# Side chains at the interface of a minibinder and a bacterial S9 peptidase

The target was the catalytic domain of a bacterial S9 (prolyl oligopeptidase family) protein.

Target sequence: MIEVFELKSSYNTIKGIMDIPEGKGRVPCVILSHGLVSSKESSKYIALSEAFRRVNIATCRFDYHGCGESSGKIEDTTLTIRLDNLNTVTEFVLKHGAIDVERIGLLGSSFGGVTSIIKAARDKRIKCVSFWATPYKLEKREDEDISGIKFNEEIFRDFSRYNILSEANGVSCALGIHGDSDDVVPYEEGIEIFKHIQEPKRFELIEGADHIFSDPAHREKVIELSVRWFVHFFFE

Starting minibinder, 71 residues: MRSLYRRGEDISDEELEEAIARIMKRLGLLGDNTIRDIDDFDPEAREYFLQIMFYSGISVDRFFRILRRIR

A model of the two together, with the target as the first chain:
Amino acid sequence: MIEVFELKSSYNTIKGIMDIPEGKGRVPCVILSHGLVSSKESSKYIALSEAFRRVNIATCRFDYHGCGESSGKIEDTTLTIRLDNLNTVTEFVLKHGAIDVERIGLLGSSFGGVTSIIKAARDKRIKCVSFWATPYKLEKREDEDISGIKFNEEIFRDFSRYNILSEANGVSCALGIHGDSDDVVPYEEGIEIFKHIQEPKRFELIEGADHIFSDPAHREKVIELSVRWFVHFFFE
Amino acid sequence: MRSLYRRGEDISDEELEEAIARIMKRLGLLGDNTIRDIDDFDPEAREYFLQIMFYSGISVDRFFRILRRIR
């Protein structure tokens, strides 16, 4: 069953989709946390939703502030705003009648992995995490507008208020996945986050994989690894 | 493998051309001369290149100047 939803956060209106397996009883849910300038309609999140549904796990995917169908200007986004969005979505999922509130997970890619780590560290209702290609650094460059989107410099100042590695000390039941050919985020950053995470934990370095796992074989592998990780903790 | 992270000022146009061509080939976009703007990419490719530019410090103008050489 597909359920479209709209939520009001402190900053903006959030649009999202619940994909809920058919059947009786409450099911686990994994919230899908997209990266910078991405959306809930990116092919990886659609594929993840399909893969999770086949194993009787609901997914919640949503558009962060300024992305996709959600309101706000992408140029004004910050980690603080994204955390507020994720908090708002998490409360919606926890109140949803089809969801088992004891089996909630997060899966985040890139900047969405940063948001997911901080959320899981601060909210113990999140039981399991997978983070893909996730940085822990974001440093301001002083000499140019660097993305084709003129981000407000506040994104850098706001990010610097967080210590992602310190937050990772509060996270367990986490699977890190990173490509060793990631041309956006050095895989050493993913390894460093993993070192600070508490057991149980696992890290998978995918030989030859890029930042988005664009090779279909890499994409299938990282989806399978992640789905198996959540199935283990939710059903075994 | 060499990441583009924060290398915008230090990477030569030749090295950047090789990196962009490799990514375009992997995405099945090599030789597509209809792409003139960041918004001409399909959503996933658009996301990827915006993230590259954001983390590397490569300007949009430089990116498309190099892209035109790859065709």
């Amino acid at each position: 069953m597909i359920e479209v939803f709209e939520l009001k956060s402190s900053y903006n209106t959030i649009k999202g989709i619940m994909d809920i397996p058919e059947g009786k009883g409450r099911v686990p849910c994994v919230i899908l946390s997209h990266g910078l300038v991405s959306s809930k309609e990116s092919s990886k999140y659609i594929a993840l939703s399909e893969a999770f549904r086949r194993v009787n796990i609901a997914t919640c995917r949503f558009d962060y502030h300024g992305c996709g169908e959600s309101s706000g200007k992408i140029e004004d986004t910050t980690l603080t705003i994204r955390l507020d969005n994720l908090n708002t979505v998490t409360e919606f999922v926890l109140k949803h009648g089809a969801i088992d509130v004891e089996r909630i997970g997060l899966l985040g890619s890139s900047f969405g992995g940063v948001t997911s780590i901080i959320k899981a560290a601060r909210d113990k209702r999140i039981k399991c995490v997978s983070f893909w290609a996730t940085p822990y650094k974001l440093e301001k460059r002083e000499d140019e507008d660097i993305s084709g989107i003129k981000f407000n410099e506040e994104i850098f100042r706001d990010f610097s208020r967080y210590n992602i590695l310190s937050e990772a000390n509060g996270v367990s039941c986490a699977l890190g996945i990173h490509g060793d050919s990631d041309d956006v985020v050095p895989y050493e950053e993913g390894i460093e986050i993993f070192k600070h995470i508490q057991e149980p934990k696992r890290f998978e370095l995918i030989e030859g994989a890029d930042h988005i796992f664009s090779d279909p074989a890499h994409r299938e592998k990282v989806i399978e690894l992640s789905v198996r990780w959540f199935v283990h903790f939710f059903f075994e | 493998m060499r990441s583009l992270y924060r290398r915008g000022e230090d990477i030569s146009d030749e090295e950047l051309e090789e990196a962009i061509a490799r990514i375009m080939k992997r995405l099945g976009l090599l030789g597509d001369n209809t792409i003139r703007d960041i918004d001409d990419f399909d959503p996933e490719a658009r996301e990827y290149f915006l993230q590259i530019m954001f983390y590397s410090g490569i300007s949009v103008d430089r990116f498309f100047r190099i892209l035109r050489r790859i065709r």

The site lay mostly in the target's loops, around Leu36, Leu138, Val184 and His211. The binder met it with helix 2, flanked by an N-terminal loop and parts of helices 1 and 3. All structures and binding effects here are model predictions, and experiments might disagree. Each mutant was built on and compared with the template, the best design so far, which changed only where stated.

## Along helix 2

The first mutant combined p.Arg46Met and p.Phe54Ile. Binder Arg46 had no steady contact, whereas Phe54 sat against target Leu36, Leu138, Phe151 and Phe156. In silico, the pair lowered affinity. No reliable pose emerged, but isoleucine plausibly could not fill the space the ring had occupied.

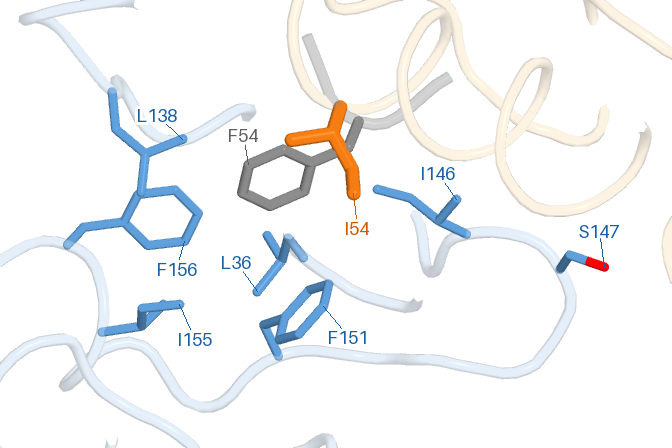
The p.Phe54Ile substitution near target Leu36, Leu138, Phe151 and Phe156, with the old side chain gray, the new one orange and target residues blue. Only one of the repeated predictions is pictured each time, with dashes for its possible hydrogen bonds; some don't hold up in repeat predictions, and the text doesn't count them.

Next came p.Gly8Pro and p.Glu47Asp. Binder Gly8 grazed target Arg141, and Glu47 hydrogen-bonded to target Ser38. The predicted interaction lost strength, and the binder could not be placed with confidence. Aspartate may have fallen short of the serine, or proline may have strained the loop.

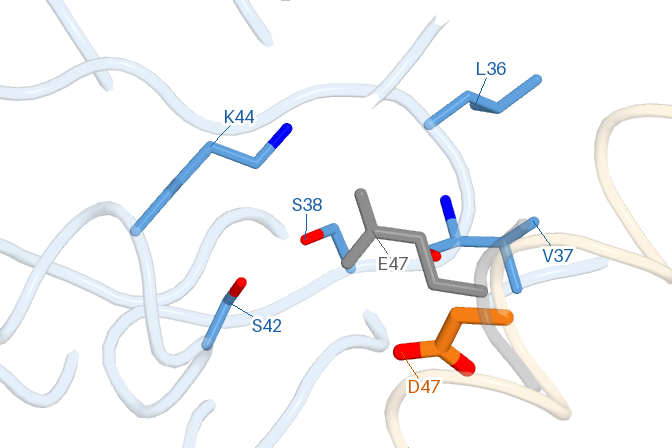
The p.Glu47Asp substitution near target Val37 and Ser38.

The substitutions p.Leu4Gln, p.Ile23Val and p.Tyr55Ala came together. Binder Leu4 and Ile23 contacted target Asp183, while Tyr55 rested on target Leu138 and Val184. The computed effect on binding was unfavorable. With no trustworthy pose, loss of the ring's hydrophobic surface was only the leading suspect.

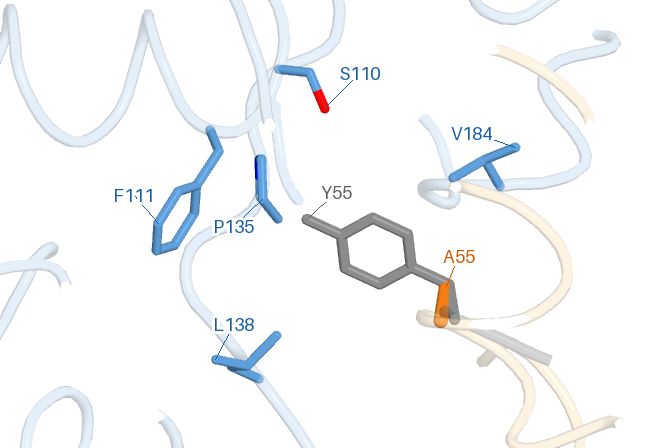
The p.Tyr55Ala substitution near target Pro135, Leu138 and Val184.

Another mutant paired p.Arg46His, at a position without steady contact, with p.Gln51Lys. Binder Gln51 hydrogen-bonded to target His211 and the Leu36 backbone. Engagement was predicted to be impaired. His46 made no lasting contact, while Lys51 lost those bonds and approached target Lys44, suggesting charge repulsion.

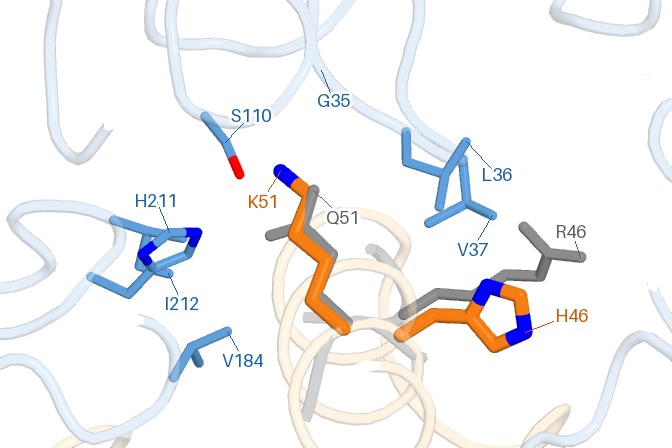
The p.Gln51Lys and p.Arg46His substitutions, with target Leu36, Ser110 and His211.

## The rim and the center of the site

With p.Ser3Thr and p.Leu27Ile, two light contacts changed: binder Ser3 skimmed target Asp182 through Pro186, and Leu27 brushed target Ile212 and Ser214. Modelled affinity was essentially unaltered. Thr3 hydrogen-bonded to the target's Asp183 backbone, but binder Glu44 slipped off target Ile212, perhaps offsetting the gain.

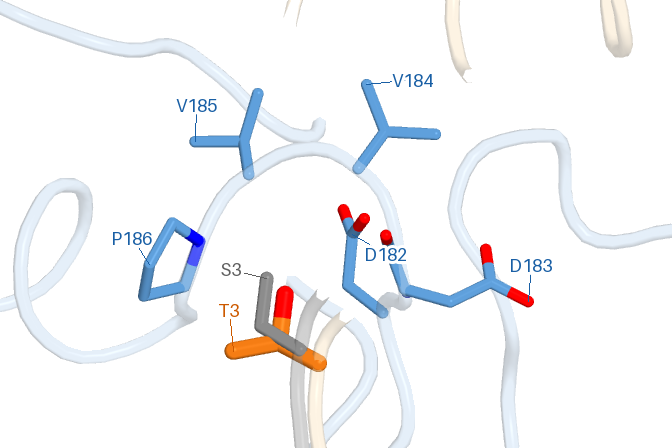
The p.Ser3Thr substitution beside target Asp182 through Pro186.

The following mutant carried p.Arg26Tyr and p.Leu50Ile. Binder Arg26 formed a salt bridge with target Asp210, and Leu50 leaned on target Val37. The computed interaction was weaker than the template's, and the pose uncertain. Tyrosine cannot supply that charge pair, although a β-branched residue in helix 2 may also have cost something.

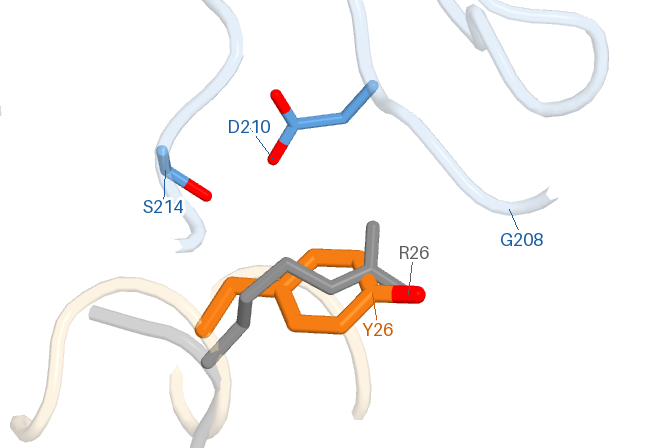
The p.Arg26Tyr substitution near target Gly208, Asp210 and Ser214.

Then p.Gln51Glu was combined with p.Tyr55Phe. Binder Gln51 bonded to target Leu36 and His211, and Tyr55 lay on target Leu138 and Val184. The predicted effect was favorable, and this mutant became the template. Glu51 hydrogen-bonded to target Ser110 and His211, and Phe55 added target Pro135 to its contacts. A carboxylate probably suited those polar partners, and a ring without a hydroxyl its greasy surroundings, though their contributions could not be separated.

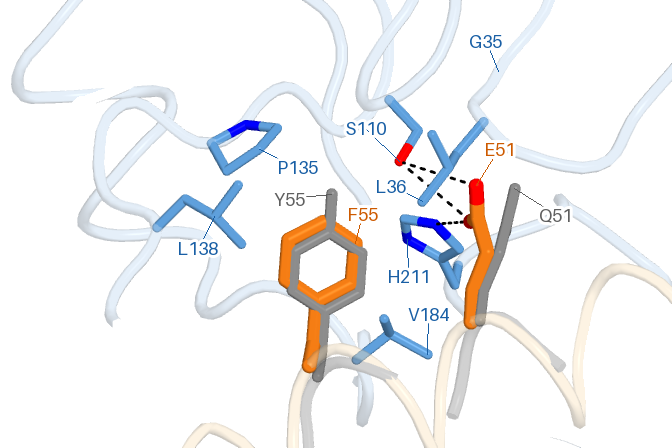
The p.Gln51Glu and p.Tyr55Phe substitutions among target Ser110, Pro135, Leu138, Val184 and His211.

## Around target Val184 and Arg141

In the mutant with p.Leu4Ile and p.Ile52Val, the original binder Leu4 only brushed target Asp183, while Ile52 pressed on target Val184. The model indicated impaired engagement. Ile4 had no steady partner, and Val52 still reached Val184, presumably with less surface. Elsewhere, binder Glu44 lost its salt bridge to target Arg219.

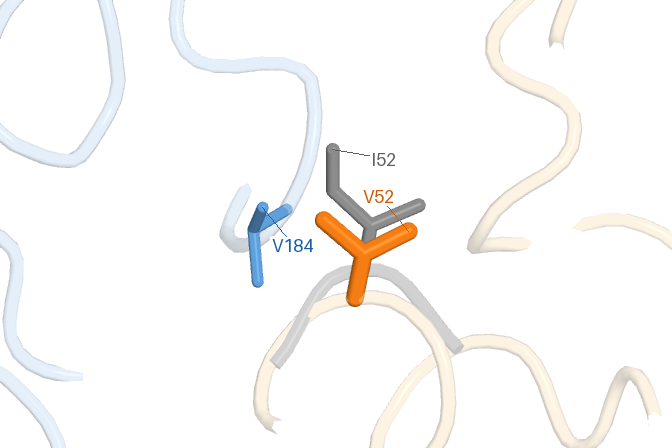
The p.Ile52Val substitution against target Val184.

The next set was p.Arg6Phe, p.Ile23Tyr and p.Ile52Thr. Binder Arg6 paired with target Glu139 and bonded to Arg141, while Ile23 and Ile52 touched target Asp183 and Val184, respectively. In silico, affinity fell. Phe6 and Tyr23 made only glancing contacts, Thr52 put a polar group beside Val184, and binder Arg26 lost its bridge to target Asp210. Any of these could have contributed.

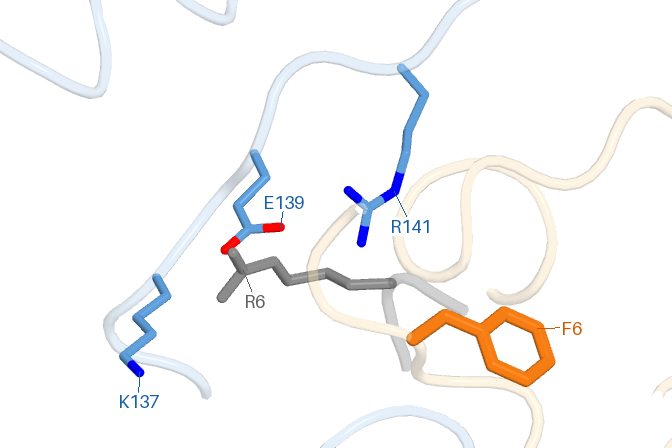
The p.Arg6Phe substitution near target Lys137, Glu139 and Arg141.

Position 6 changed again in p.Arg6Tyr with p.Arg46Lys. Besides pairing with target Glu139, binder Arg6 lay close to the like charge of target Lys137; Arg46 grazed target Val37. The predicted interaction kept its strength. Lys46 had no steady contact, while Tyr6 lay along target Lys137 to Glu139 and made backbone hydrogen bonds there, apparently compensating for the salt bridge.

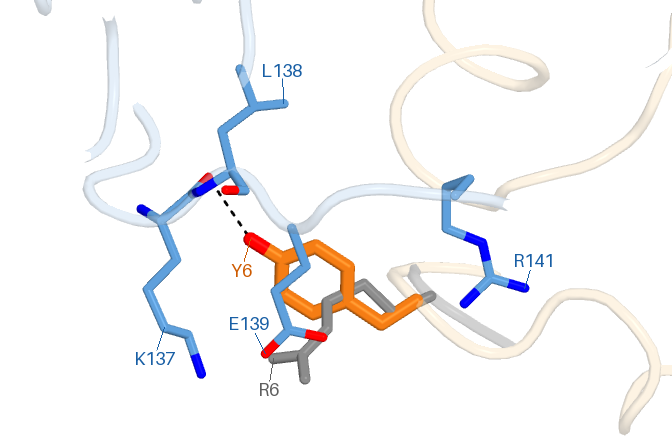
The p.Arg6Tyr substitution along target Lys137, Leu138, Glu139 and Arg141.

Then came p.Ile52Phe and p.Gly57Asn, where binder Ile52 met target Val184 and Gly57 scarcely reached target Arg141. The computed effect favored binding, making this the new template. Phe52 covered target Asp183 as well as Val184, and Asn57 settled against Arg141. Both larger side chains probably added buried surface, even as binder Arg6 lost its bridge to target Glu139.

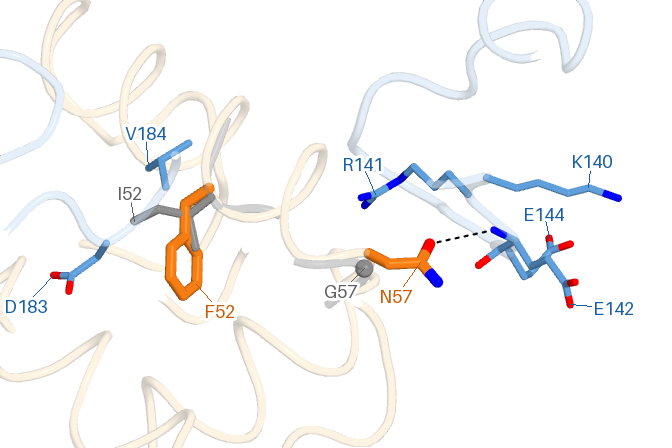
The p.Gly57Asn and p.Ile52Phe substitutions near target Arg141, Asp183 and Val184.

## Around target Ser110 and His211

The substitutions p.Met1His and p.Glu51Ser replaced a binder methionine resting on target Ser181 and the glutamate now bonded to target Leu36, Ser110 and His211. Engagement was predicted to be preserved. His1 had no steady contact and Ser51 only faint ones, so the contacts did not explain this tolerance. The glutamate's bonds appeared dispensable.

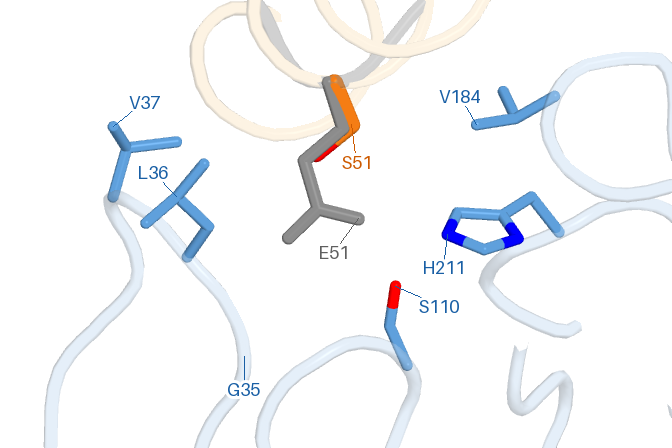
The p.Glu51Ser substitution near target Val37, Ser110, Val184 and His211.

A triple mutant carried p.Glu44Phe, p.Glu47Asp and p.Tyr48Lys. Binder Glu44 paired with target Arg219, Glu47 bonded to target Ser38, and Tyr48 nestled against target Val184, Asp210, His211 and Ile212. Modelled affinity dropped sharply, and no credible pose remained. Disturbing these neighboring anchors at once probably unseated helix 2.

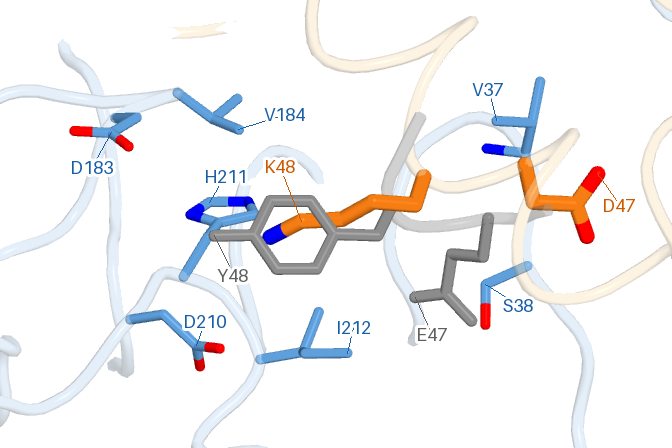
The p.Tyr48Lys and p.Glu47Asp substitutions near target Ser38, Val184, Asp210, His211 and Ile212.

In p.Met1Leu with p.Tyr48Glu, the same tyrosine was exchanged, along with the methionine on target Ser181. The predicted interaction became far weaker. Leu1 merely skimmed target Asp180. Glu48 still touched target Val184 and Ile212 but brought its charge close to Asp210. Since p.Met1His had been tolerated, the lost ring and added repulsion were the likelier causes.

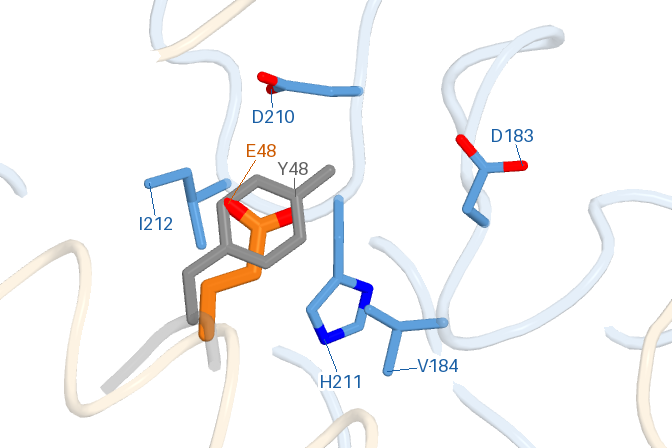
The p.Tyr48Glu substitution near target Val184, Asp210, His211 and Ile212.

Next, p.Ser3Val accompanied p.Glu51Lys. Binder Ser3 lay on target Pro186, and Glu51 bonded to target Leu36, Ser110 and His211. The computed effect on binding was unfavorable. Val3 lost contact, and Lys51 lay on target Val37 near Lys44, again pointing to repulsion between lysines.

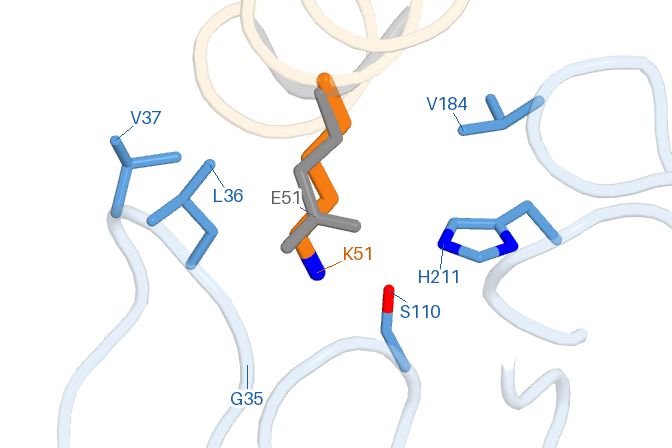
The p.Glu51Lys substitution near target Leu36, Val37, Ser110 and His211.

Another mutant joined p.Ile23Asn and p.Phe55Trp. Binder Ile23 touched target Asp183, and Phe55 sat on target Pro135, Leu138 and Val184. Predicted engagement held steady. Asn23 hydrogen-bonded to Asp183, and Trp55 also reached target Phe111, Phe159 and Val185. Binder Tyr48 and Glu51 lost contact with target Asp210 and Leu36, respectively, so accommodating the larger ring may have cancelled its benefit.

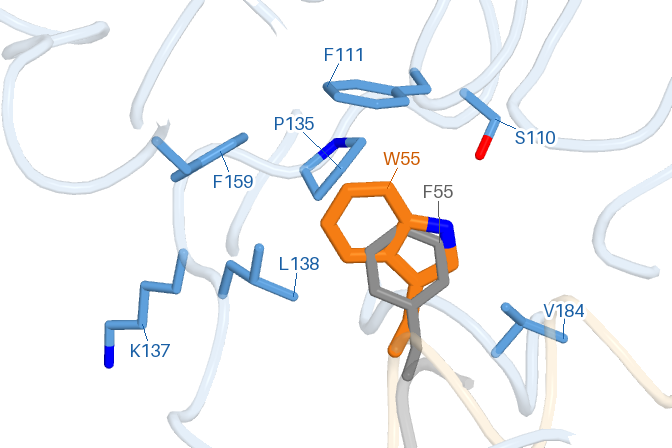
The p.Phe55Trp substitution among target Phe111, Pro135, Leu138, Phe159 and Val184.

With p.Ser3Glu and p.Glu51Leu, the binder serine on target Pro186 and the glutamate facing target Ser110 and His211 were again replaced. In silico, affinity declined. Glu3 found no steady partner, Leu51 lay against target Leu36 and Val37, and binder Phe52 left target Val184. Unlike a small serine, leucine may have crowded the polar groups without satisfying them.

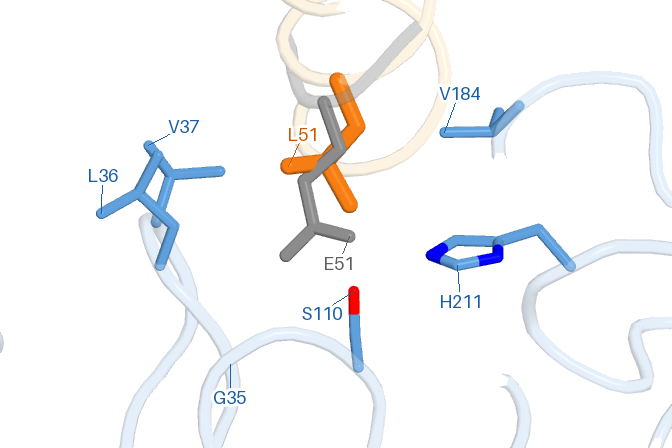
The p.Glu51Leu substitution near target Leu36, Val37, Ser110 and His211.

## The N-terminal loop and the flanks of helix 2

The substitutions p.Tyr5His, p.Leu50Gln and p.Ser56Gln were made together. Binder Tyr5 contacted target Lys137, Leu138, Pro186 and Glu189, Leu50 touched target Val37 and Ile149, and Ser56 grazed target Asp183. The predicted interaction gained strength, and the mutant became the template. His5 hydrogen-bonded to target Glu188, while Gln50 and Gln56 bonded to the target backbone at Ser147 and Asp183, respectively. Binder Ser3 and Leu4 also gained hydrogen bonds. Together these probably outweighed the lost bridge between binder Glu44 and target Arg219.

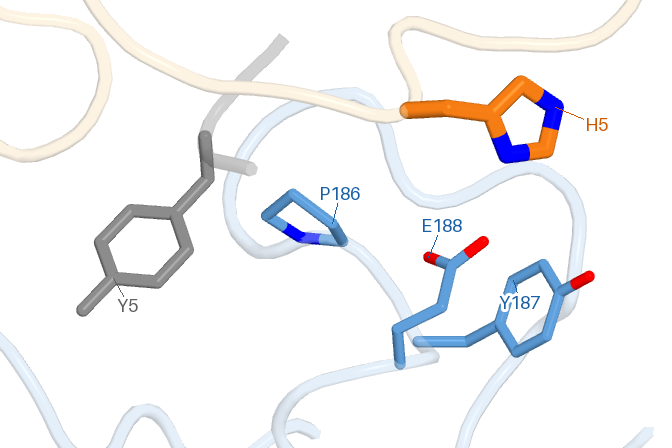
The p.Tyr5His substitution near target Pro186, Tyr187 and Glu188, with the old binder laid onto the new pose.

## The complex as a whole

That mutant was the best overall, carrying p.Tyr5His, p.Leu50Gln, p.Gln51Glu, p.Ile52Phe, p.Tyr55Phe, p.Ser56Gln and p.Gly57Asn. It was predicted to bind far better than the starting design, with a confidently modelled interface.

Final sequence: MRSLHRRGEDISDEELEEAIARIMKRLGLLGDNTIRDIDDFDPEAREYFQEFMFFQNISVDRFFRILRRIR

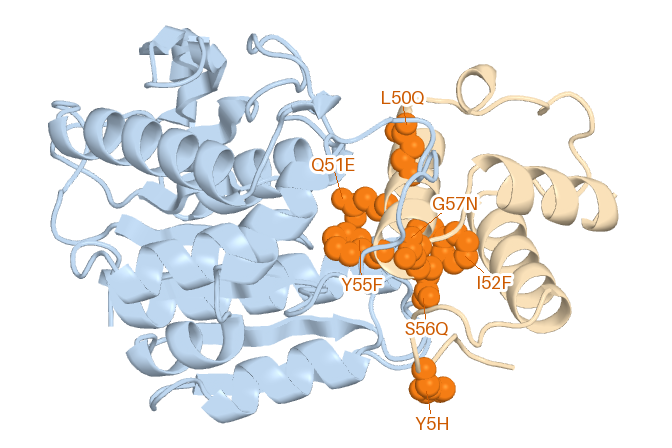
The final complex, with the target pale blue, the binder pale orange and side chains that differ from the start as orange spheres.

Because substitutions always came in groups, conclusions about single positions remain inferences. The predictions favored an aromatic face on binder helix 2: Tyr48 against target His211 and Ile212, Phe52 over target Val184, Phe54 beside target Leu36, Phe151 and Phe156, and phenylalanine or tryptophan at 55 on target Pro135 and Leu138. Facing target Ser110 and His211, binder position 51 suited glutamate and tolerated serine.

Around this core, the favored design used polar side chains long enough to reach their partners: binder Arg26 for target Asp210, Glu47 for target Ser38, and Gln50 and Gln56 for the target backbone, supported by binder His5 and Asn57. The predictions argued against a charge at binder position 48, lysine or leucine at 51, shortening Glu47, and smaller side chains at 52, 54 or 55.